A minibinder against a Myxococcota HscB homolog

The starting design was a 65-residue minibinder set against a largely helical site on a homolog of the co-chaperone HscB from Myxococcota. All structures and outcomes here were computed, so the verdicts rest on predicted interfaces and not on measured affinities.

Target sequence: MERASSSNDAFGLLGLPAQFDLDPSVIEAAFFDKSKELHPDRFASAPAAERVAALSRSRALNDAYQTLKKPVARAEYLLARAGVTIGDNEQLDPAFLMEILELREELAEARVAKRTSEIEKLCAAMKARRKASLDSLPSLFEANDLSAIKTQLILLRYIDRYLEECDAALDED

Starting binder sequence: VDAERAIRLLRSRLRLWRLTPEFDREEERREIREFLSRLRGEADGDEELEEAIDEVEEYLRERER

In silico complex, binder last:
Amino acid sequence: MERASSSNDAFGLLGLPAQFDLDPSVIEAAFFDKSKELHPDRFASAPAAERVAALSRSRALNDAYQTLKKPVARAEYLLARAGVTIGDNEQLDPAFLMEILELREELAEARVAKRTSEIEKLCAAMKARRKASLDSLPSLFEANDLSAIKTQLILLRYIDRYLEECDAALDED
Amino acid sequence: VDAERAIRLLRSRLRLWRLTPEFDREEERREIREFLSRLRGEADGDEELEEAIDEVEEYLRERER
């Protein structure tokens, strides 16, 4: 009987359980182990069709690795498997949207005033919020709370944009 | 959504953009426009909030791409 996780999905390609809480080193080891099975040397004498298939599978393996090694991409992939996608027009909770806009104004004021120490403090605080959001994901996946996971991923989109502004602000000096 | 807080945010952001145009970025205009849309649905006859919304929308119309 075929397992629920198909052999063609990213987790199946890497031989990993379909779950969010995976150690990055385990993901990397799985990638390298599977990549050795597809090394060109193993197909040097094979028919052309077999060599093309090996290349196609090698590319799919790399794509799976690039997806699963990043926590946000891994979470989005798992949501998509469950039939939940995040579109470009997803709405954020209004209270959080107002809070993030206020935080951006505070950062902008610090940048205008060239208060580098304050910029660093604001950015560190947002990095801590990013960590808290990512740290909440394992328990949300365990509870199968897809709506809460989607909310966290939308929040992470805004957090990451703020942190990009942080990087830009600190590079100016 | 707290109307007084929202009014303060909108007017302060407009002031920032007018005084420091380099902080007026397309992504942030999109986020403000989203916020305004949500506020407009909640304004419920609050004249000061509606005025603040109108001021920012007028500014955004000049900048929209």

The binder presented two helices and the loop between them. From the first helix, L9 lay on target M98, L101 and E102, and R5 formed a salt bridge with E102. Loop residues T20 and F23 rested on target V112. From the second helix, F35 covered target L97, M98 and L101, while E27 and E31 both paired with target R161. Each mutant was made from the best design so far, called the reference. Substitutions always refer to the binder.

With R25→L, the binder was predicted to bind the target as well as the starting design did. In the loop, R25 had formed a salt bridge with target E165 while lying near the like charge of R111. Leucine made no steady contact, so an attraction and a repulsion may have been lost together. The reference was unchanged.

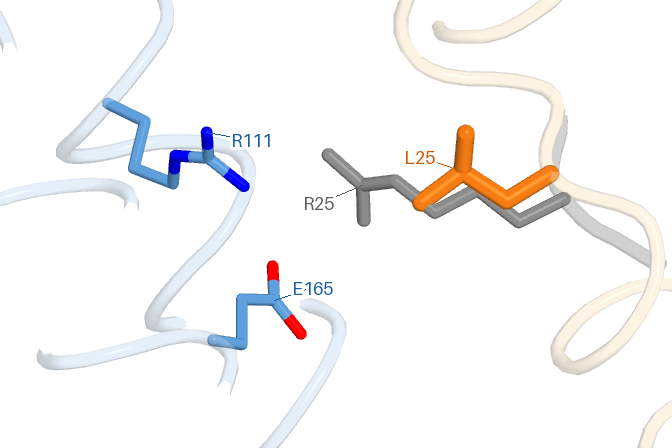
R25→L with target R111 and E165, with the old side chain gray, the new one orange and target residues blue. Only one of the repeated predictions is pictured each time, with dashes for its possible hydrogen bonds; the description keeps to bonds found in a majority of the models.

The D2→I mutant seemed, in the models, to bind about as strongly as the reference. Near the binder's N terminus, aspartate had only grazed target M98, whereas isoleucine packed against it. Although the pairing suited methionine, it brought no evident benefit and was not kept.

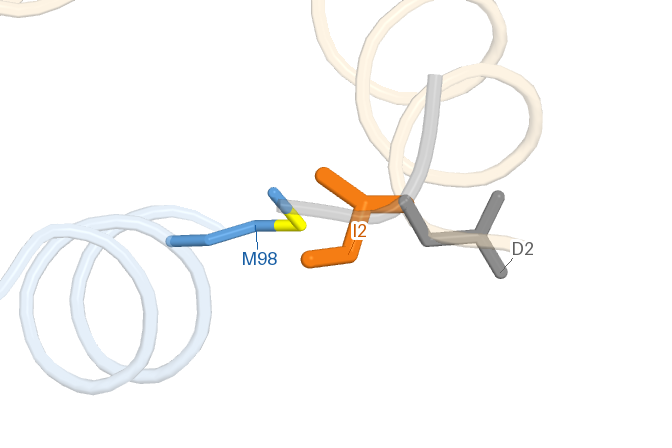
D2→I beside target M98.

E27→S was expected to show binding on par with the reference. This second-helix glutamate had packed and formed a salt bridge with target R161, and the short serine lost both contacts. Elsewhere, binder L9 and R13 gained packing on target E105. Either the bridge was worth little or the new packing offset its loss. E27 stayed.

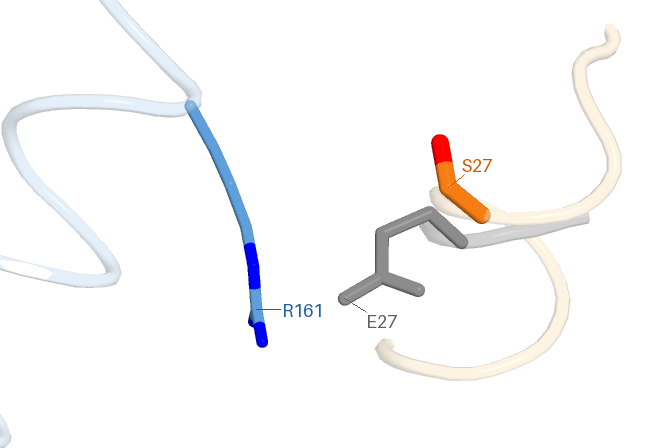
E27→S beside target R161.

R13→I was evaluated next, and the result was a tighter predicted binder. In the first helix, arginine had donated a hydrogen bond to the backbone of target L101; isoleucine only brushed E105. Neighboring residues gained, however: binder S12 packed on E105 and hydrogen-bonded to target E109, and R15 formed a salt bridge with E109. Binder R38 lost its hydrogen bond to target Q91. Removing the long arginine may have let the helix settle against this acidic stretch. The mutant became the reference.

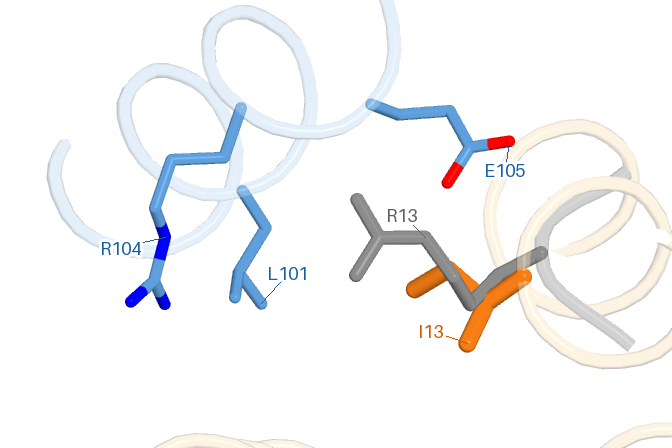
R13→I with target L101, R104 and E105.

F35→W was flagged for a large predicted loss of affinity. Phenylalanine in the second helix had covered the hydrophobic patch of target L97, M98 and L101. With tryptophan, no reliable bound arrangement emerged, so its contacts could not be read. The larger indole probably did not fit the available space. F35 was retained.

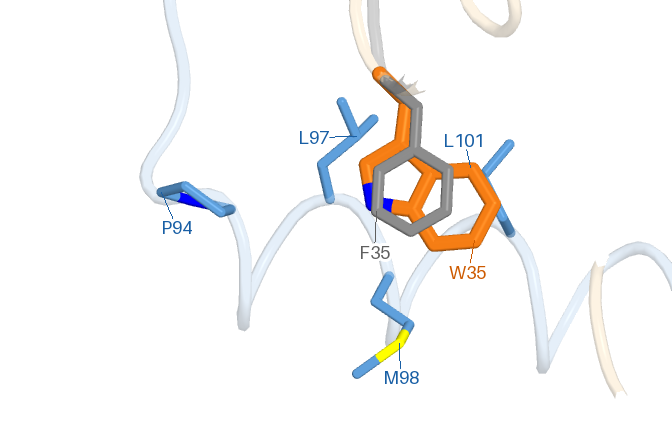
F35→W, laid onto the earlier design's pose, with target P94, L97, M98 and L101.

When T20→H/F23→Y/E27→R was introduced, the binder was predicted to bind better. In the loop, histidine kept threonine's packing on target V112, and tyrosine kept phenylalanine's hold on A108 and V112, though not on R111 in this model. R27 still packed on target R161 but replaced a salt bridge with a like-charge approach. These contacts did not explain the gain, and no substitution could be credited alone, although the result again suggested that the bridge from position 27 was dispensable. All three entered the reference.

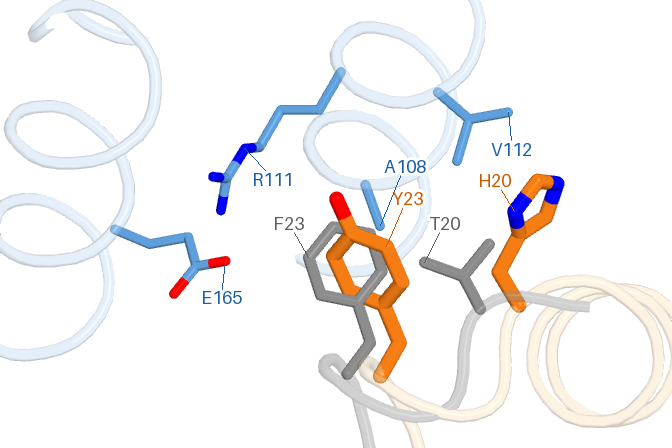
F23→Y and T20→H with target A108, R111, V112 and E165.

The Y23→W/F35→M/R38→H mutant appeared about equal to the reference in predicted strength. Tryptophan added target R111 to the loop's packing, and flexible methionine reached L97, M98 and L101 as phenylalanine had. Histidine, in the second helix, kept target P94 but lost Q91 and the hydrogen bond to the L92 backbone, which binder E34 took up. Binder L9 and L16 gained packing, while V1 and R5 lost some. The changes may have balanced out, and none was carried forward.

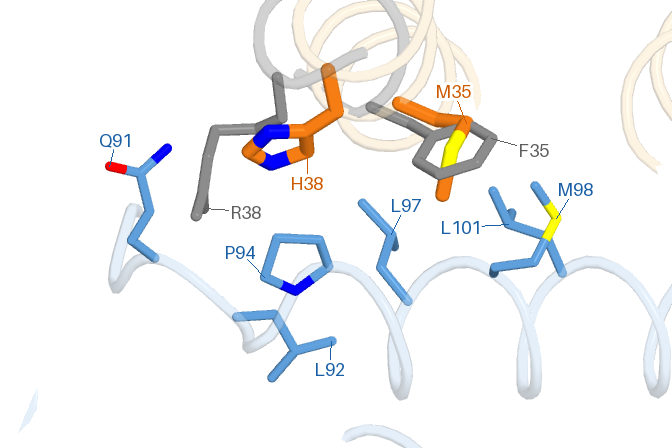
F35→M and R38→H with target Q91, L92, P94, L97, M98 and L101.

For V1→I, the expectation was binding level with the reference. The terminal valine had packed on target P94 and M98, and the longer isoleucine also reached A95. Extra contact from a presumably mobile chain end seemed to count for little, and valine remained.

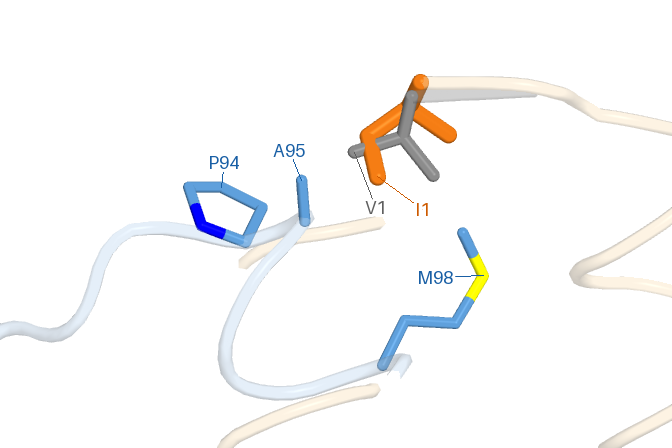
V1→I with target P94, A95 and M98.

Evaluation of S12→A/E31→D/R38→F/D44→E gave a binder modelled as tighter than the reference. Alanine, which favors helices, kept serine's packing on target E105. The shorter aspartate at 31, in the second helix, retained the salt bridge with target R104, gave up the one with R161 and hydrogen-bonded to Y158. Phenylalanine at 38 kept target P94, a natural partner for an aromatic ring, but lost Q91 and the bond to the L92 backbone, which passed to binder E34. Loop position 44 had no steady contact before or after, and binder V1 lost P94. The source of the gain could not be isolated, and all four substitutions joined the reference.

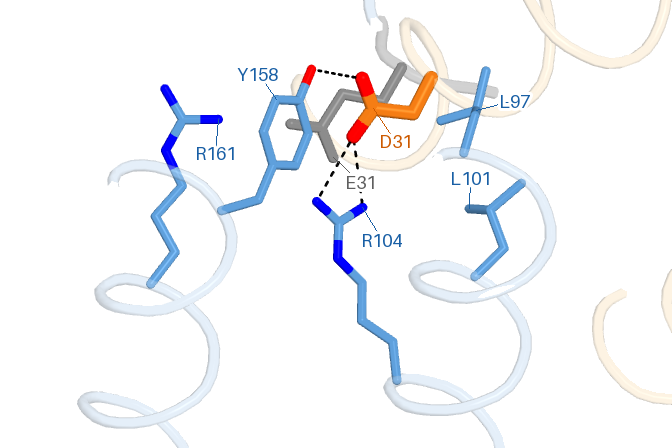
E31→D with target L97, L101, R104, Y158 and R161.

Y23→W/E34→W/F35→I drew a flag for lower predicted affinity. W23 kept target A108 and V112 but lost R111. In the second helix, W34 preserved glutamate's contacts with L97 and the L92 backbone and added Q91 and P94. I35 touched P94, L97 and M98 but no longer reached L101. Binder R15 gained a bridge to target E109, and L16 moved from A108 to E105. Since W23 had been tolerated in an earlier combination, suspicion fell more on positions 34 and 35, perhaps on the poorer coverage of L101. The reference stood.

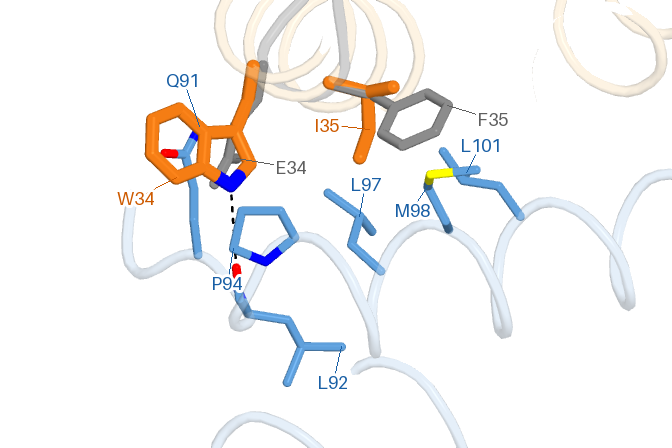
E34→W and F35→I with target Q91, L92, P94, L97, M98 and L101.

When V1→I was made in this newer reference, the binder was predicted to bind equally well. Valine and isoleucine each packed only on target M98, so the added methylene found no new partner. It was not adopted.

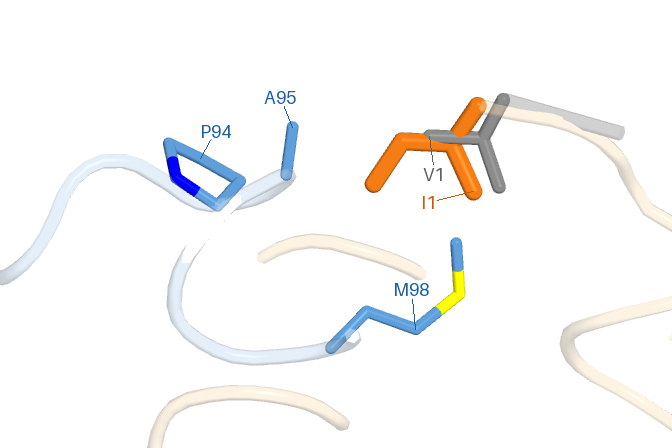
V1→I with target P94, A95 and M98.

The E28→D mutant seemed to match the reference in computed binding. Glutamate in the second helix had packed on target R104, and aspartate formed a salt bridge with it instead. Binder D31 already paired with that arginine, which may have limited the value of another acid. E28 was kept.

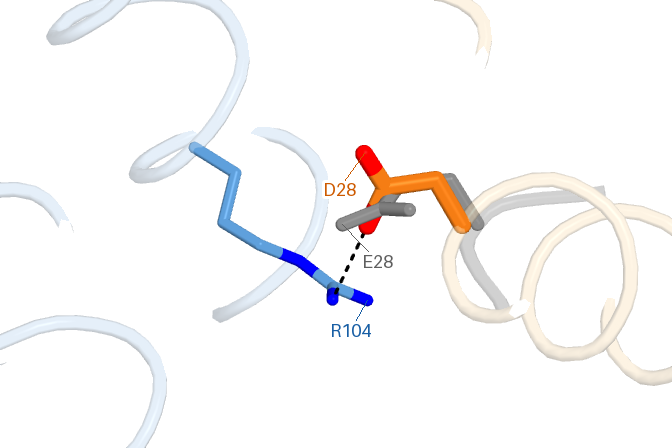
E28→D beside target R104.

S37→A was expected to bind on a par with the reference. Neither side chain at this second-helix position made steady contact with the target, and any help alanine gave the helix went undetected. Serine stayed.

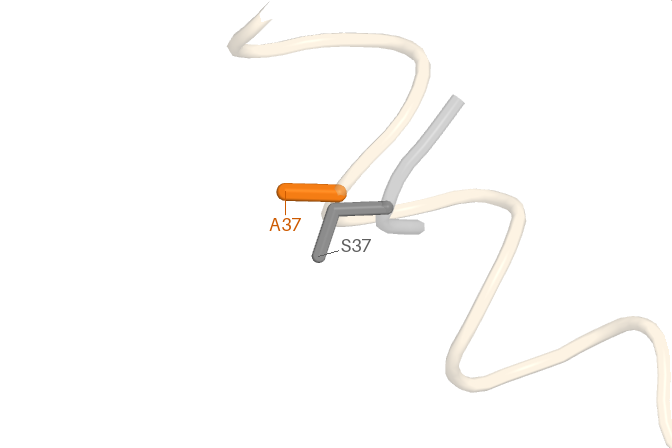
S37→A, with no target residue close enough to be drawn.

V1→D/L9→V/A12→M/E28→F was evaluated and yielded a far looser predicted binder. No dependable complex was modelled, leaving only the old contacts as a guide: V1 on target M98, L9 on L101 and E102, A12 on E105 and E28 on R104. Valine may have been too short at 9, or methionine too bulky at 12, but the terminal charge and the new ring at 28 could also have contributed. The mutant was set aside.

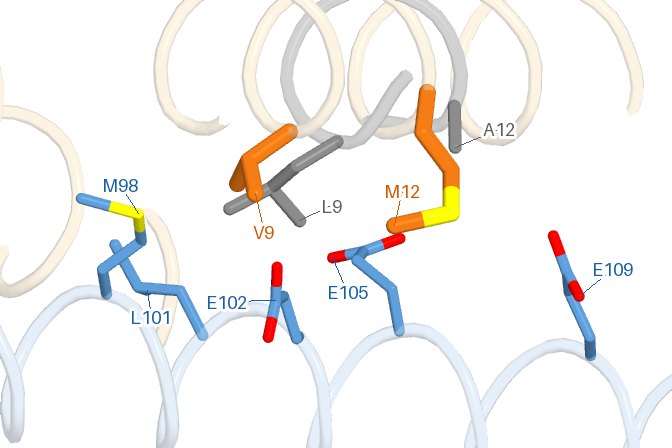
L9→V and A12→M with target M98, L101, E102, E105 and E109.

The flag on R5→Q/A6→Y/Y23→R/F35→L was a large predicted drop in affinity. Glutamine lost the salt bridge with target E102 and scarcely reached M98, although the adjacent tyrosine now packed there. R23 gave up the aromatic packing on A108, R111 and V112, pairing with E165 but approaching the positive R111. L35 held only L101. Packing had thus thinned in separate parts of the interface, a plausible cause that a new bridge from binder R15 to target E109 did not offset. Nothing was carried forward.

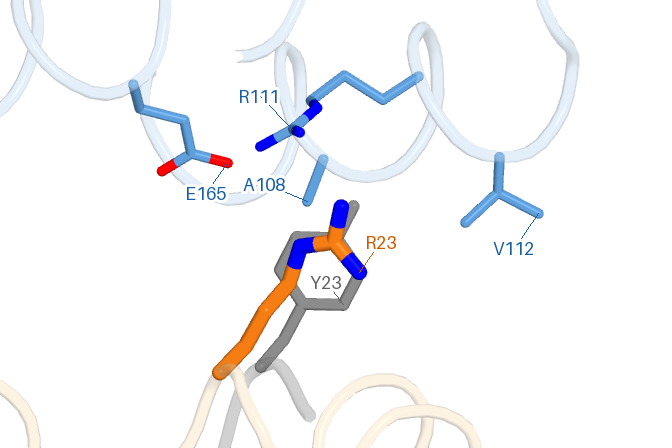
Y23→R with target A108, R111, V112 and E165.

With L16→A/R30→K/F38→G, the binder was predicted to bind far worse. Leucine in the first helix had packed on target A108, whereas alanine merely skimmed E105. Lysine lost arginine's faint contact with target N89. Glycine abandoned P94, although binder V1 regained it, and may also have loosened the second helix. The removal of large hydrophobic side chains was the likeliest explanation, and the reference was retained.

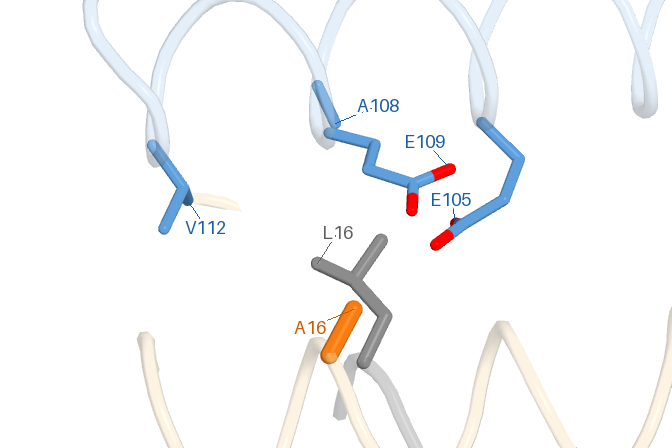
L16→A with target E105, A108, E109 and V112.

The E28→R/D31→E/E34→Q/F35→V mutant seemed, by prediction, to bind much less strongly than the reference. R28 paired with target E165 but brought positive charge near R104. E31 kept the R104 bridge and packed on L97 and Y158, without the hydrogen bond to Y158. Q34 kept L97 but lost the bond to the L92 backbone. The small V35 still touched L97, M98 and L101, yet binder I32 lost L101 and I13 lost E105. Charge repulsion and shallower packing may both have contributed, and the substitutions were discarded.

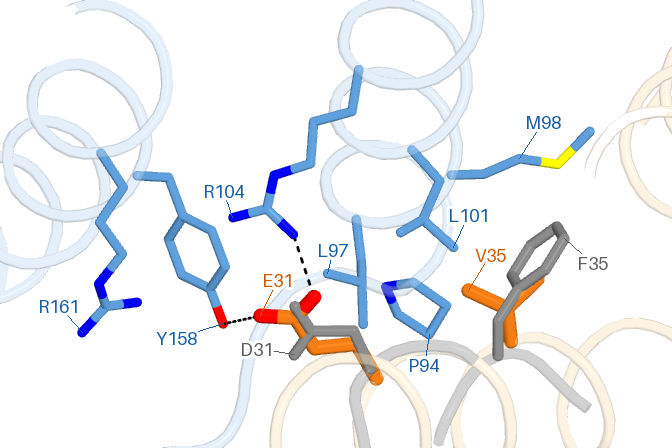
D31→E and F35→V with target P94, L97, M98, L101, R104, Y158 and R161.

The best design overall carried S12→A/R13→I/T20→H/F23→Y/E27→R/E31→D/R38→F/D44→E. It was predicted to bind far better than the starting design, with a confidently modelled interface.

Final binder sequence: VDAERAIRLLRAILRLWRLHPEYDRERERRDIREFLSFLRGEAEGDEELEEAIDEVEEYLRERER

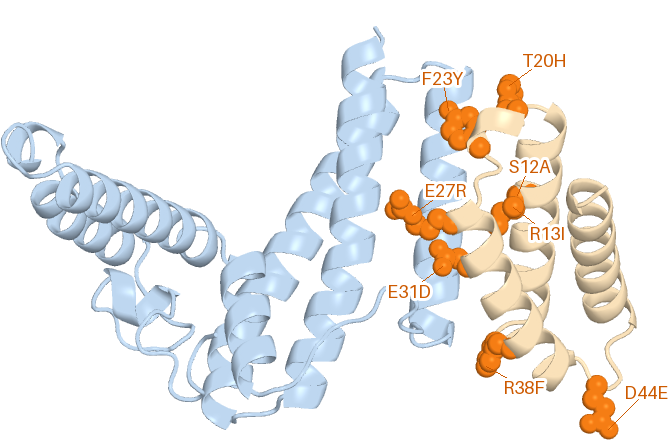
The final complex, with the target pale blue, the binder pale orange and side chains that differ from the start as orange spheres.

The predictions favored hydrophobic coverage of target L97, M98 and L101 by binder F35, supported by L9 and I32. Tryptophan at 35 was strongly disfavored even alone. Methionine was tolerated in one combination, while isoleucine, leucine and valine appeared only in poorer mutants with other changes. Along the first helix, the models preferred isoleucine to arginine at 13, and the best design had a small residue at 12 against target E105 and leucine at 16 against A108. It also placed aromatic rings at 20 and 23 on V112 and at 38 on P94, though these were never tested singly.

The favored polar arrangement paired binder R5 with target E102, D31 with R104 and Y158, and E34 with the L92 backbone. Salt bridges from positions 25 and 27 appeared dispensable, and more packing at the N terminus brought no predicted gain. On the weaker evidence of combined substitutions, the predictions argued against shrinking the hydrophobic side chains at 9, 16, 35 and 38, and against arginine at 23 or 28, close to the target's own R111 and R104.